This target is a HepT family RNase toxin, from a *Mycobacterium* type VII toxin-antitoxin system; the sequence shown may be one domain of it.

Target: FLTAIEGCISIAHHVAASEGWEAPDSNADAMRSLGRHGVISAELAGVMARAAGFCNLLVHRYETIDDNAVVSFLDHLDQLDYYIGSALGWLEA

Starting nanobody: QVQLQESGGGLVQAGGSLRLSCAASGSDVRINQVTWYRQAPGKQREWVATMTSSGEKYYASSVEGRFTLSRDNAKNTVYLQMNSLKPEDTAVYYCNLLDGIRHYWGQGTQVTVSS

In silico complex, binder last:
Amino acid sequence: FLTAIEGCISIAHHVAASEGWEAPDSNADAMRSLGRHGVISAELAGVMARAAGFCNLLVHRYETIDDNAVVSFLDHLDQLDYYIGSALGWLEA
Amino acid sequence: QVQLQESGGGLVQAGGSLRLSCAASGSDVRINQVTWYRQAPGKQREWVATMTSSGEKYYASSVEGRFTLSRDNAKNTVYLQMNSLKPEDTAVYYCNLLDGIRHYWGQGTQVTVSS
């Protein structure tokens, strides 16, 4: 799970750099930048930005993480599939 | 199935205006999220503007205040109104429709701004 999100984050930063867009201020901003620039839908960008922020909290081991939010997010793993499909479709054009 | 058609390009003098159209046709596809890009000869493709499905609008800093997005849902069309055009706006303009996860591209329309 965390490795998949890290991969999506890496793609977002790579696309922004490759296209010459302003460097994102955070991993979450990298996802939002993809939405603003038309690579993925704005709705999906919001979901992915929340996922990126959540992974950052896990890496830093913050004690205020809601276990129910973790379980709920894992139940919606199709968002990663949507992200990959949309980003690849944009890139292959 | 989905067909995108850009139109409205042409030759205009600096300071002039053009309105580009991006019309989607095909059975059940509705204009959702539309993004405009442009590419000048020998240069990398540049993002211009995005209209999200909820109607939020974002513009590149180079065009903000001069370019305006709008949509006509009855015609399934998004417009890019370009005012105060400059020679550096000269490019082929492309629209991209994002419907779900699928991107559709038009063939492009040439905009040429002479001094």
């Amino acid at each position: 799970f965390l490795t998949a999100i890290e991969g999506c984050i890496s793609i977002a930063h790579h696309v922004a750099a490759s296209e010459g867009w302003e460097a994102p201020d955070s991993n979450a901003d990298a996802m939002r930048s993809l939405g603003r620039h038309g690579v993925i839908s704005a709705e999906l960008a919001g979901v992915m930005a929340r996922a990126a922020g959540f992974c950052n909290l896990l890496v830093h081991r913050y004690e205020t993480i809601d276990d129910n939010a973790v379980v709920s997010f894992l139940d919606h793993l199709d968002q990663l599939d949507y992200y990959i499909g949309s980003a690849l479709g944009w890139l292959e054009a | 199935q989905v067909q995108l058609q850009e139109s409205g390009g042409g030759l205009v003098q600096a300071g002039g205006s053009l309105r580009l159209s991006c019309a989607a046709s095909g059975s059940d596809v509705r204009i959702n999220q539309v993004t405009w890009y442009r590419q000048a000869p020998g240069k990398q493709r540049e993002w211009v503007a995005t209209m999200t499905s909820s109607g939020e609008k974002y513009y590149a800093s180079s065009v903000e205040g001069r370019f305006t997005l709008s949509r006509d849902n009855a015609k399934n069309t998004v417009y890019l109104q370009m005012n105060s055009l400059k020679p550096e706006d000269t490019a082929v303009y492309y629209c991209n429709l994002l419907d779900g996860i699928r991107h559709y591209w038009g063939q492009g329309t040439q905009v040429t701004v002479s001094s």

Structures and outcomes alike are computed: every change in binding described here is a prediction, not a measurement.

## Q33F + Y58D + H103W

What happens when three contact residues of the starting design change at once? Binder Q33, in CDR1, hydrogen-bonds to the backbone of target I40 and A42 and rests against S41. Y58, in CDR2, packs on target R36. H103, in CDR3, hydrogen-bonds to S86 and to the backbone of V39, and packs on V39, G89 and W90.

Predicted affinity decreases sharply, and the starting design remains the running best. The model finds no reliable placement for the mutant, so there are no new contacts to read. One possible factor is that phenylalanine has no polar group to replace Q33's hydrogen bonds.

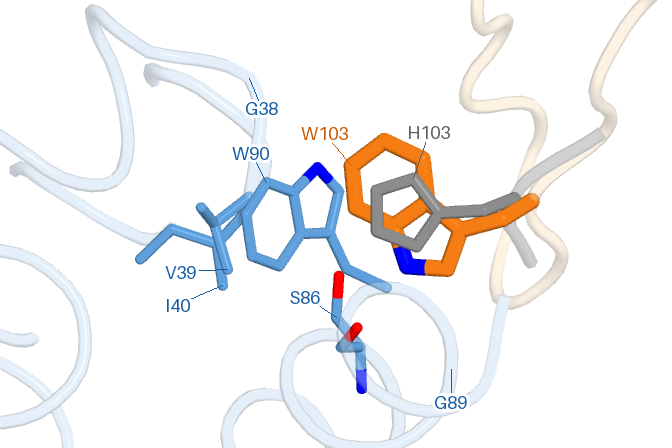
H103W, with the old side chain in gray, the new one in orange and target residues G38, V39, I40, S86, G89 and W90 in blue. Here and below, any dashes link polar atoms that lie close in one sampled model; only those that persist from model to model count as bonds in the text.

## T35L + Y58E + N96W

Could larger side chains work beside target G38? Binder T35 (CDR1) packs on that glycine, and N96 (CDR3) only grazes it. The third substitution, Y58E, replaces the tyrosine on target R36 with a negative charge.

This mutant is a far poorer predicted binder than the running best, again without a trustworthy pose. Glutamate's charge is opposite to R36's, so simple charge matching does not account for the loss. Crowding by the bulkier residues near G38 may contribute, but the three substitutions are not separated.

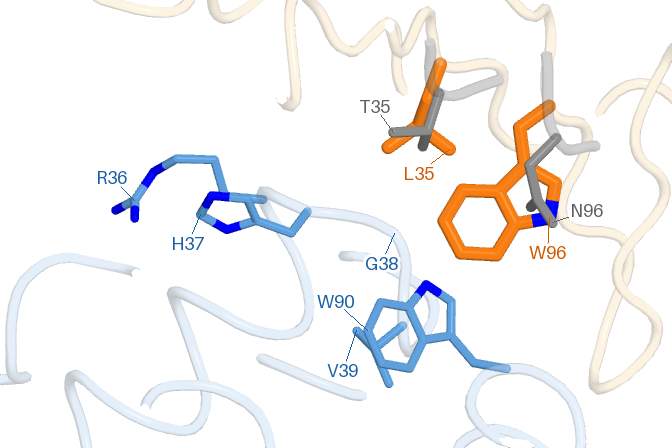
T35L and N96W, shown with target residues R36, H37, G38, V39 and W90.

## T35Y + I101L

What if T35 becomes an aromatic residue while I101 merely changes shape? T35 packs on target G38. I101, in CDR3, packs on target Y82 and S86, and leucine is about the same size and just as greasy.

The combination is predicted to destabilize the complex severely, and the running best stands. No dependable arrangement emerges. Tyrosine is much larger than threonine, so a lack of room at position 35 is a reasonable suspicion, though the pair cannot prove it.

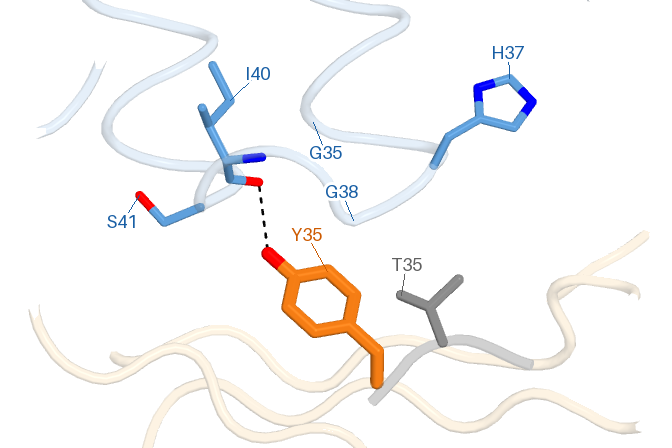
T35Y, shown with target residues G35, H37, G38, I40 and S41.

## Q33Y + T50N

Can two polar residues be exchanged for other polar ones? Q33 makes its hydrogen bonds to the backbone of target I40 and A42 and packs on S41. T50, in CDR2, hydrogen-bonds to the backbone of target R36 and packs on that residue.

The modelled interface deteriorates badly, and the running best is unchanged. The prediction gives no clear pose. Both newcomers can still hydrogen-bond, so polarity alone is not enough here; their different sizes may matter.

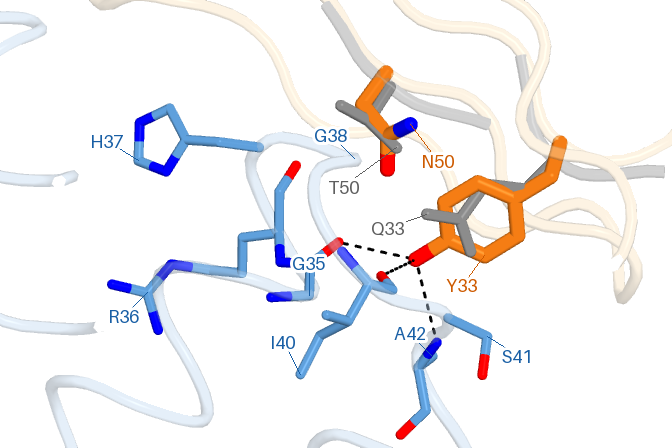
Q33Y and T50N, shown with target residues G35, R36, H37, G38, I40, S41 and A42.

## G100H + I101T

What does a pair of neighbouring CDR3 substitutions do? G100 has no steady contact with the target. I101 packs on target Y82 and S86, and threonine is smaller and more polar.

Predicted binding is improved, so H100 and T101 are carried forward in the running best. Yet H100 gains no steady contact, and T101 keeps Y82 while giving up S86. The listed contacts therefore do not explain the gain.

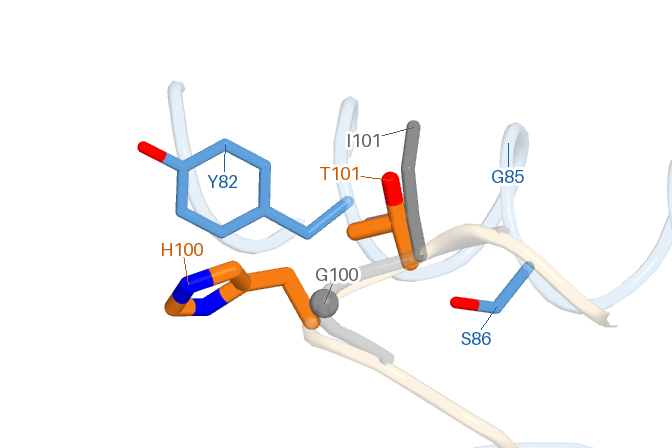
G100H and I101T, shown with target residues Y82, G85 and S86.

## L98N + H100Y + T101R

Should CDR3 become more polar, and larger at its tip? L98 packs on target I40 and S41, H100 touches nothing steadily, and T101 packs on target Y82.

The mutant is a better predicted binder, and all three substitutions join the running best. N98 keeps S41 and adds a hydrogen bond to S86. Y100 packs on E43, L44, Q79 and Y82 and hydrogen-bonds to Q79, while R101 packs on and hydrogen-bonds to Y82. Some contacts disappear: Q44 with S18, W47 with W21, and H103 with G89. Tyrosine probably suits this mixed patch because it offers both an aromatic ring and a polar group, although the gain belongs to the trio.

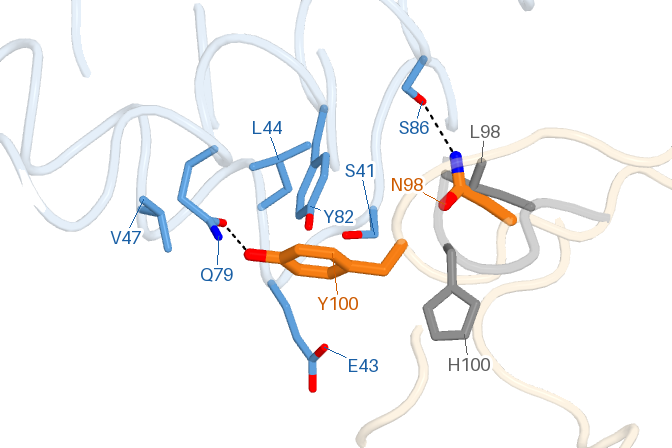
L98N and H100Y, shown with target residues S41, E43, L44, V47, Q79, Y82 and S86.

## Y100R + R101K + H103Q

Can flexible polar side chains stand in for these CDR3 residues? Y100 covers target E43, L44, Q79 and Y82, R101 contacts Y82, and H103 hydrogen-bonds to S86 and to the backbone of V39 while packing on V39, S86 and W90. Lysine at least preserves the positive charge at 101.

Predicted affinity decreases by a large margin, so the running best keeps its own residues. The model offers no pose worth interpreting. Losing the aromatic ring at 100 is one likely cost, but the result belongs to all three substitutions.

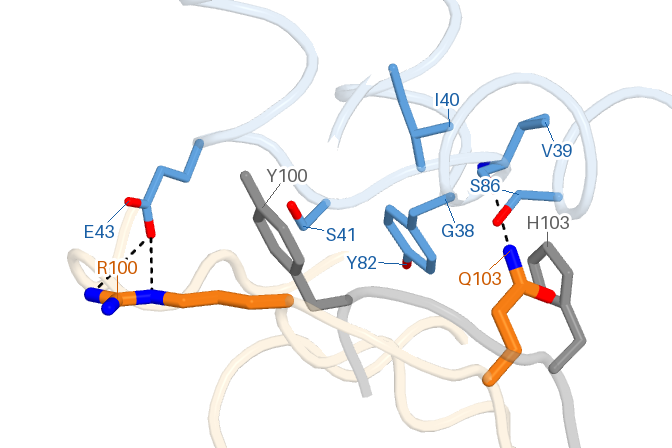
Y100R and H103Q, shown with target residues G38, V39, I40, S41, E43, Y82 and S86.

## T50I + S53Y + Y100H

What if CDR2 gains bulk while the CDR3 tyrosine reverts to histidine? T50 hydrogen-bonds to the backbone of target R36 and packs on it, S53 only brushes target E43, and Y100 spans E43, L44, Q79 and Y82.

The mutant is predicted to destabilize the complex strongly; nothing is carried forward. Its placement is too uncertain to assign contacts. Isoleucine cannot make T50's side-chain hydrogen bond, which may be part of the problem.

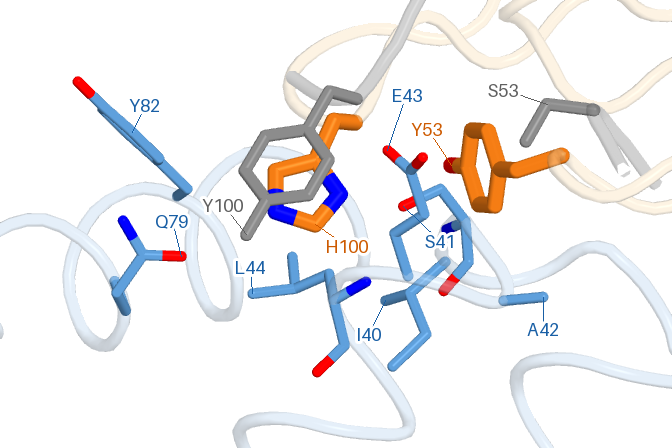
S53Y and Y100H, shown with target residues I40, S41, A42, E43, L44, Q79 and Y82.

## I31L + T52A + Y58W

How does the complex respond to a smaller residue at 52 and a larger aromatic at 58? I31 (CDR1) has no steady target contact. In CDR2, T52 packs on target A42, and Y58 packs on target R36.

The modelled interface improves, and L31, A52 and W58 enter the running best. L31 still makes no steady contact, and A52 only skims A42. W58, however, packs on both R36 and A42, and W47 gains a hydrogen bond to the backbone of R36. Tryptophan's broader aromatic surface is a plausible source of the added packing, though the three substitutions are tested together.

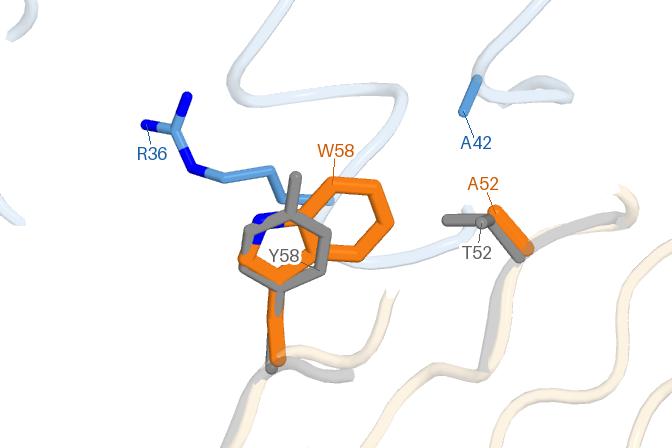
T52A and Y58W, shown with target residues R36 and A42.

## T50R + N98Q + H103Q

Would longer polar side chains reach further? T50 hydrogen-bonds to the backbone of target R36, N98 packs on S41 and hydrogen-bonds to S86, and H103 contacts V39, S86 and W90.

Predicted binding is greatly reduced, leaving the running best in place. No convincing pose is available. Arginine at 50 would bring a positive charge towards the positively charged R36, a possible source of repulsion, but the other two substitutions may also contribute.

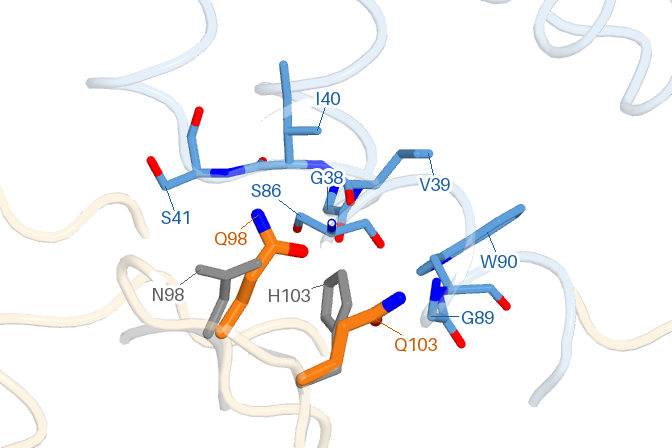
N98Q and H103Q, shown with target residues G38, V39, I40, S41, S86, G89 and W90.

## T50S + Y100K + R101P

Is a serine at 50 enough if the CDR3 tip also changes? T50 both hydrogen-bonds to and packs on target R36, Y100 covers the patch from E43 to Y82, and R101 packs on Y82.

This is a much poorer predicted binder, and the running best stays put. S50 retains the hydrogen bond to the R36 backbone but loses the packing. K100 merely brushes S41, while P101 shifts to G85 and S86. R45 gains a salt bridge with target E19, yet Q33 loses S41 and its bond to I40, and T35 loses G38. Lysine's lack of an aromatic ring may explain the lost packing at 100.

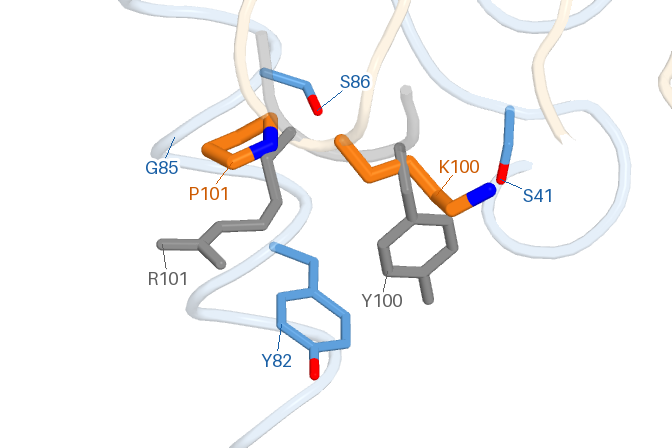
Y100K and R101P, shown with target residues S41, Y82, G85 and S86.

## T50L + Y100E

What about a greasy residue at 50 and a negative one at 100? T50 has its hydrogen bond to the backbone of target R36, and Y100 packs on E43, L44, Q79 and Y82.

Predicted affinity decreases steeply, so both original residues remain. The modelled position is too unsure to yield contacts. A glutamate at 100 would sit in the neighbourhood of target E43, where like charges could repel, though T50L may share the blame.

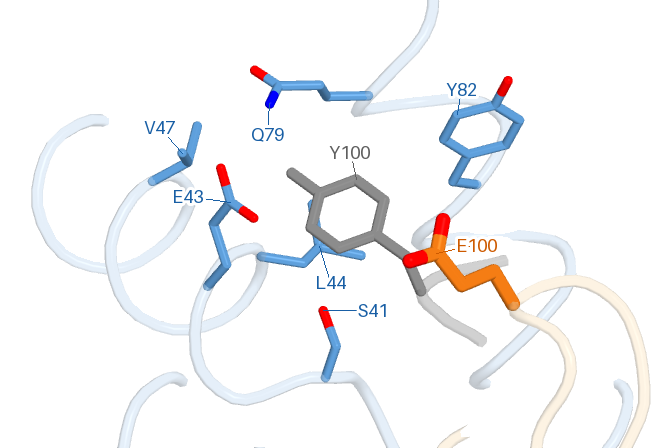
Y100E, shown with target residues S41, E43, L44, V47, Q79 and Y82.

## T50E + N98G + H103F

Can the interface do without the polar side chains at 98 and 103? N98 hydrogen-bonds to target S86, and H103 does so too, as well as bonding to the backbone of V39. The third substitution puts a negative charge at 50, beside target R36.

The complex is predicted to be strongly destabilized, and the running best is retained. Its geometry cannot be trusted. Neither glycine nor phenylalanine has a side chain that can replace the lost hydrogen bonds, a likely handicap within this trio.

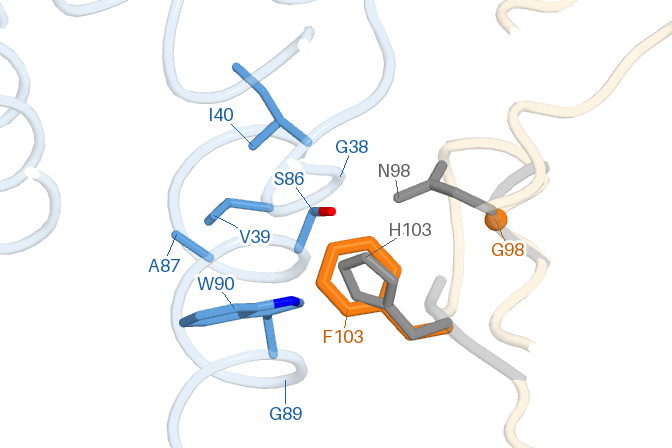
N98G and H103F, shown with target residues G38, V39, I40, S86, A87, G89 and W90.

## Q33W + Y100H + R101T

Would a large aromatic at 33 pay off alongside a smaller CDR3 tip? Q33 hydrogen-bonds to the backbone of target I40 and A42, Y100 covers E43, L44, Q79 and Y82, and R101 packs on Y82.

Predicted binding is reduced dramatically; the running best does not change. No firm pose results. H100 and T101 were tolerated together in an earlier background, so Q33W draws suspicion, perhaps through its bulk, but the surrounding residues have changed since then.

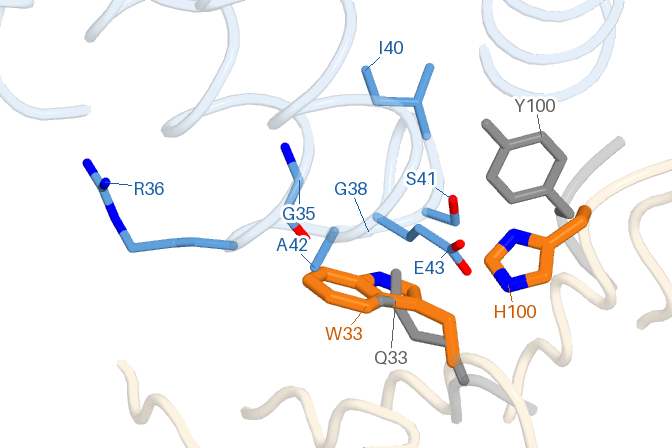
Q33W and Y100H, shown with target residues G35, R36, G38, I40, S41, A42 and E43.

## T35S + R101G

Can two contact residues simply be trimmed? T35 packs on target G38, and R101 packs on Y82.

The modelled interface deteriorates markedly, and neither substitution is kept. S35 only grazes H37 and G38, and G101 only skims Y82 and its neighbours. R45 gains a salt bridge with E19, but Y37 loses its hydrogen bond to W90. The smaller side chains probably leave too little packing.

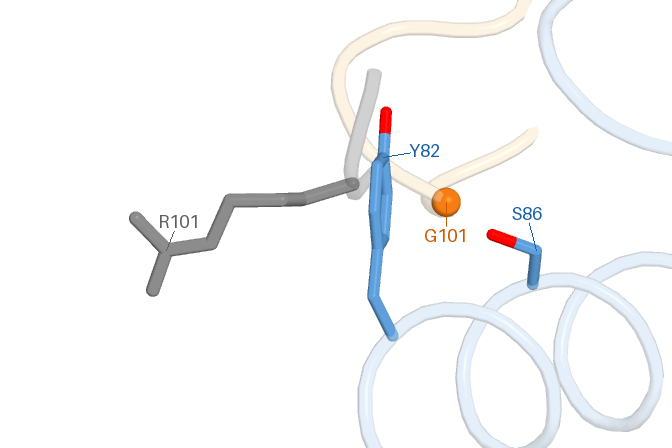
R101G, shown with target residues Y82 and S86.

## N96K + Y100V

Could a lysine at 96 offset a smaller, greasy residue at 100? N96 barely meets target G38, whereas Y100 packs on E43, L44, Q79 and Y82 and hydrogen-bonds to Q79.

The mutant is a far poorer predicted binder, so the running best holds. K96 does gain a hydrogen bond to the G38 backbone, and N98 gains bonds to the backbone of G38 and I40. V100, however, makes only glancing contact. Valine has neither tyrosine's ring nor its polar group, which may outweigh those gains.

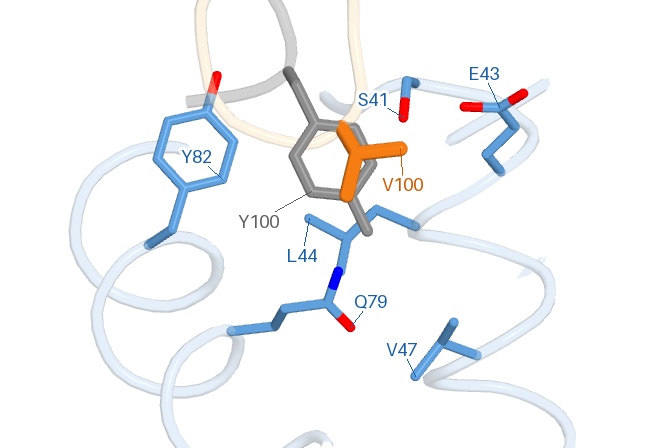
Y100V, shown with target residues S41, E43, L44, V47, Q79 and Y82.

## Q33E + N98D + Y100F

Do near-identical shapes suffice? Glutamate and aspartate closely resemble Q33 and N98 but add negative charge. Q33 bonds to the backbone of target I40 and A42, and N98 to S86. Phenylalanine keeps the ring of Y100 but not the group that allows its hydrogen bond to Q79.

Predicted affinity decreases heavily, and all three original residues stay. The model cannot place this mutant with confidence. The added charges or the missing hydrogen bond could be responsible; the trial cannot distinguish them.

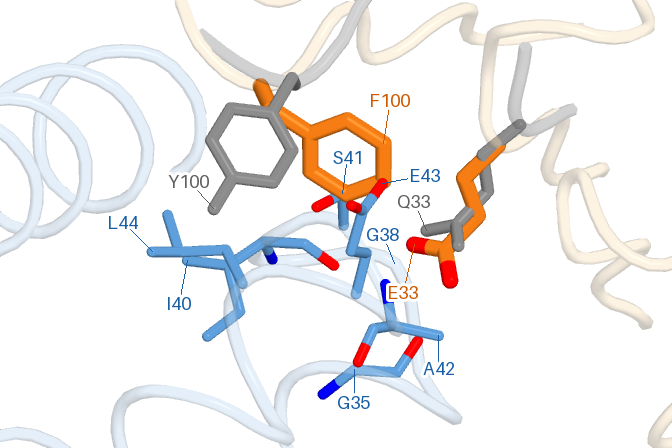
Q33E and Y100F, shown with target residues G35, G38, I40, S41, A42, E43 and L44.

## W58D + N98Q + H103R

What if a small acid replaces the tryptophan at 58? W58 packs on target R36 and A42, N98 on S41, and H103 on V39, S86 and W90. Here N98 and H103 also become longer.

The substitutions are together predicted to destabilize the complex greatly, and the running best remains. There is no settled pose. Aspartate could attract R36 by charge, but it lacks tryptophan's broad packing surface, a probable loss.

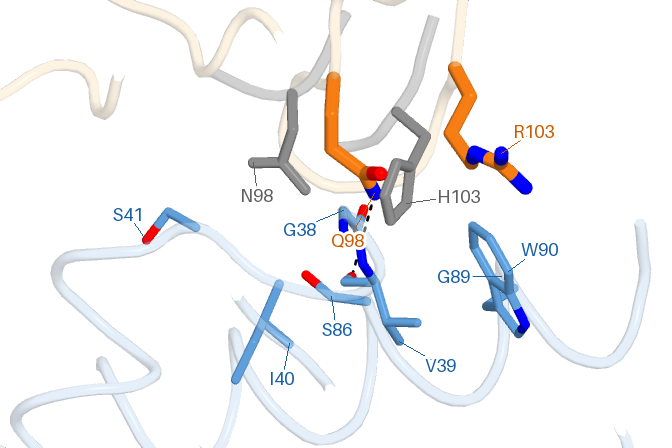
N98Q and H103R, shown with target residues G38, V39, I40, S41, S86, G89 and W90.

## Y100S + R101A

How much of the CDR3 tip is needed? Y100 packs on target E43, L44, Q79 and Y82 and hydrogen-bonds to Q79, while R101 packs on Y82.

Predicted binding is reduced, clearly but less drastically than in many other mutants, and neither substitution is adopted. A101 still packs on Y82, but S100 only brushes its surroundings, and R45 loses its hydrogen bond to the A93 backbone. Serine is probably too small to replace tyrosine's packing.

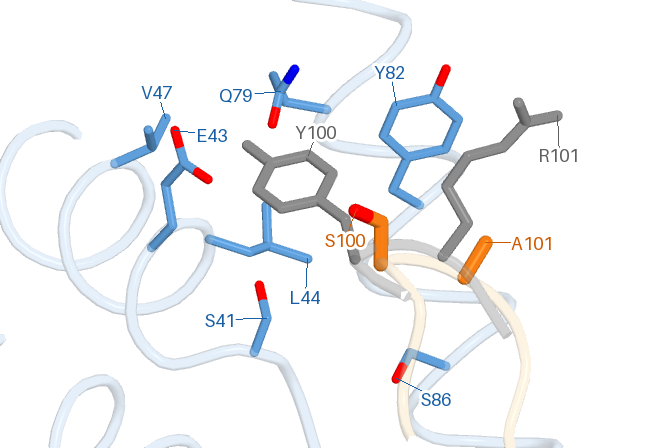
Y100S and R101A, shown with target residues S41, E43, L44, V47, Q79, Y82 and S86.

## The design that remains

The overall best is the I31L + T52A + Y58W mutant, which also carries L98N, Y100 and R101. It is predicted to bind far better than the starting design, with moderate confidence in the modelled interface.

Final design: QVQLQESGGGLVQAGGSLRLSCAASGSDVRLNQVTWYRQAPGKQREWVATMASSGEKWYASSVEGRFTLSRDNAKNTVYLQMNSLKPEDTAVYYCNLNDYRRHYWGQGTQVTVSS

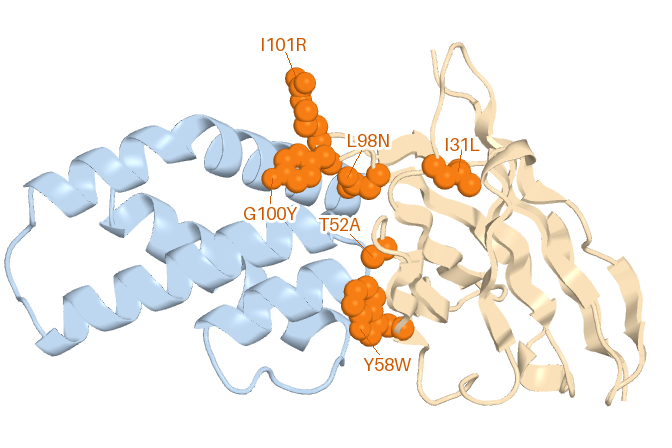
The whole final complex, with the target in pale blue, the binder in pale orange and the side chains that differ from the start as orange spheres.

## What this target wants from a binder

The predictions favor a compact, polar residue at 50: threonine both hydrogen-bonds to the backbone of target R36 and packs on it. Serine preserves only the bond, and no replacement tried there succeeds, though each has company. Position 33 favors glutamine, whose side chain bonds to the backbone of I40 and A42; aromatic and acidic replacements all appear in failed combinations. At 35, beside G38, threonine is preferred to both larger residues and serine.

In CDR3, position 100 favors tyrosine, which combines aromatic packing over E43, L44, Q79 and Y82 with a hydrogen bond to Q79. Small, charged or purely greasy replacements are best avoided. Asparagine at 98 and histidine at 103 supply hydrogen bonds around S86, and none of their replacements helps. At 101, contact with Y82 seems useful, but arginine's individual value is unproven.

At 58, a broad aromatic is favored against R36 and A42, while acids appear only in failed mutants. The framework residues Y37, Q44, R45, W47 and W105 add contacts with the target, but none is tested by substitution. Because every trial combines edits, these are preferences to test singly, not settled rules.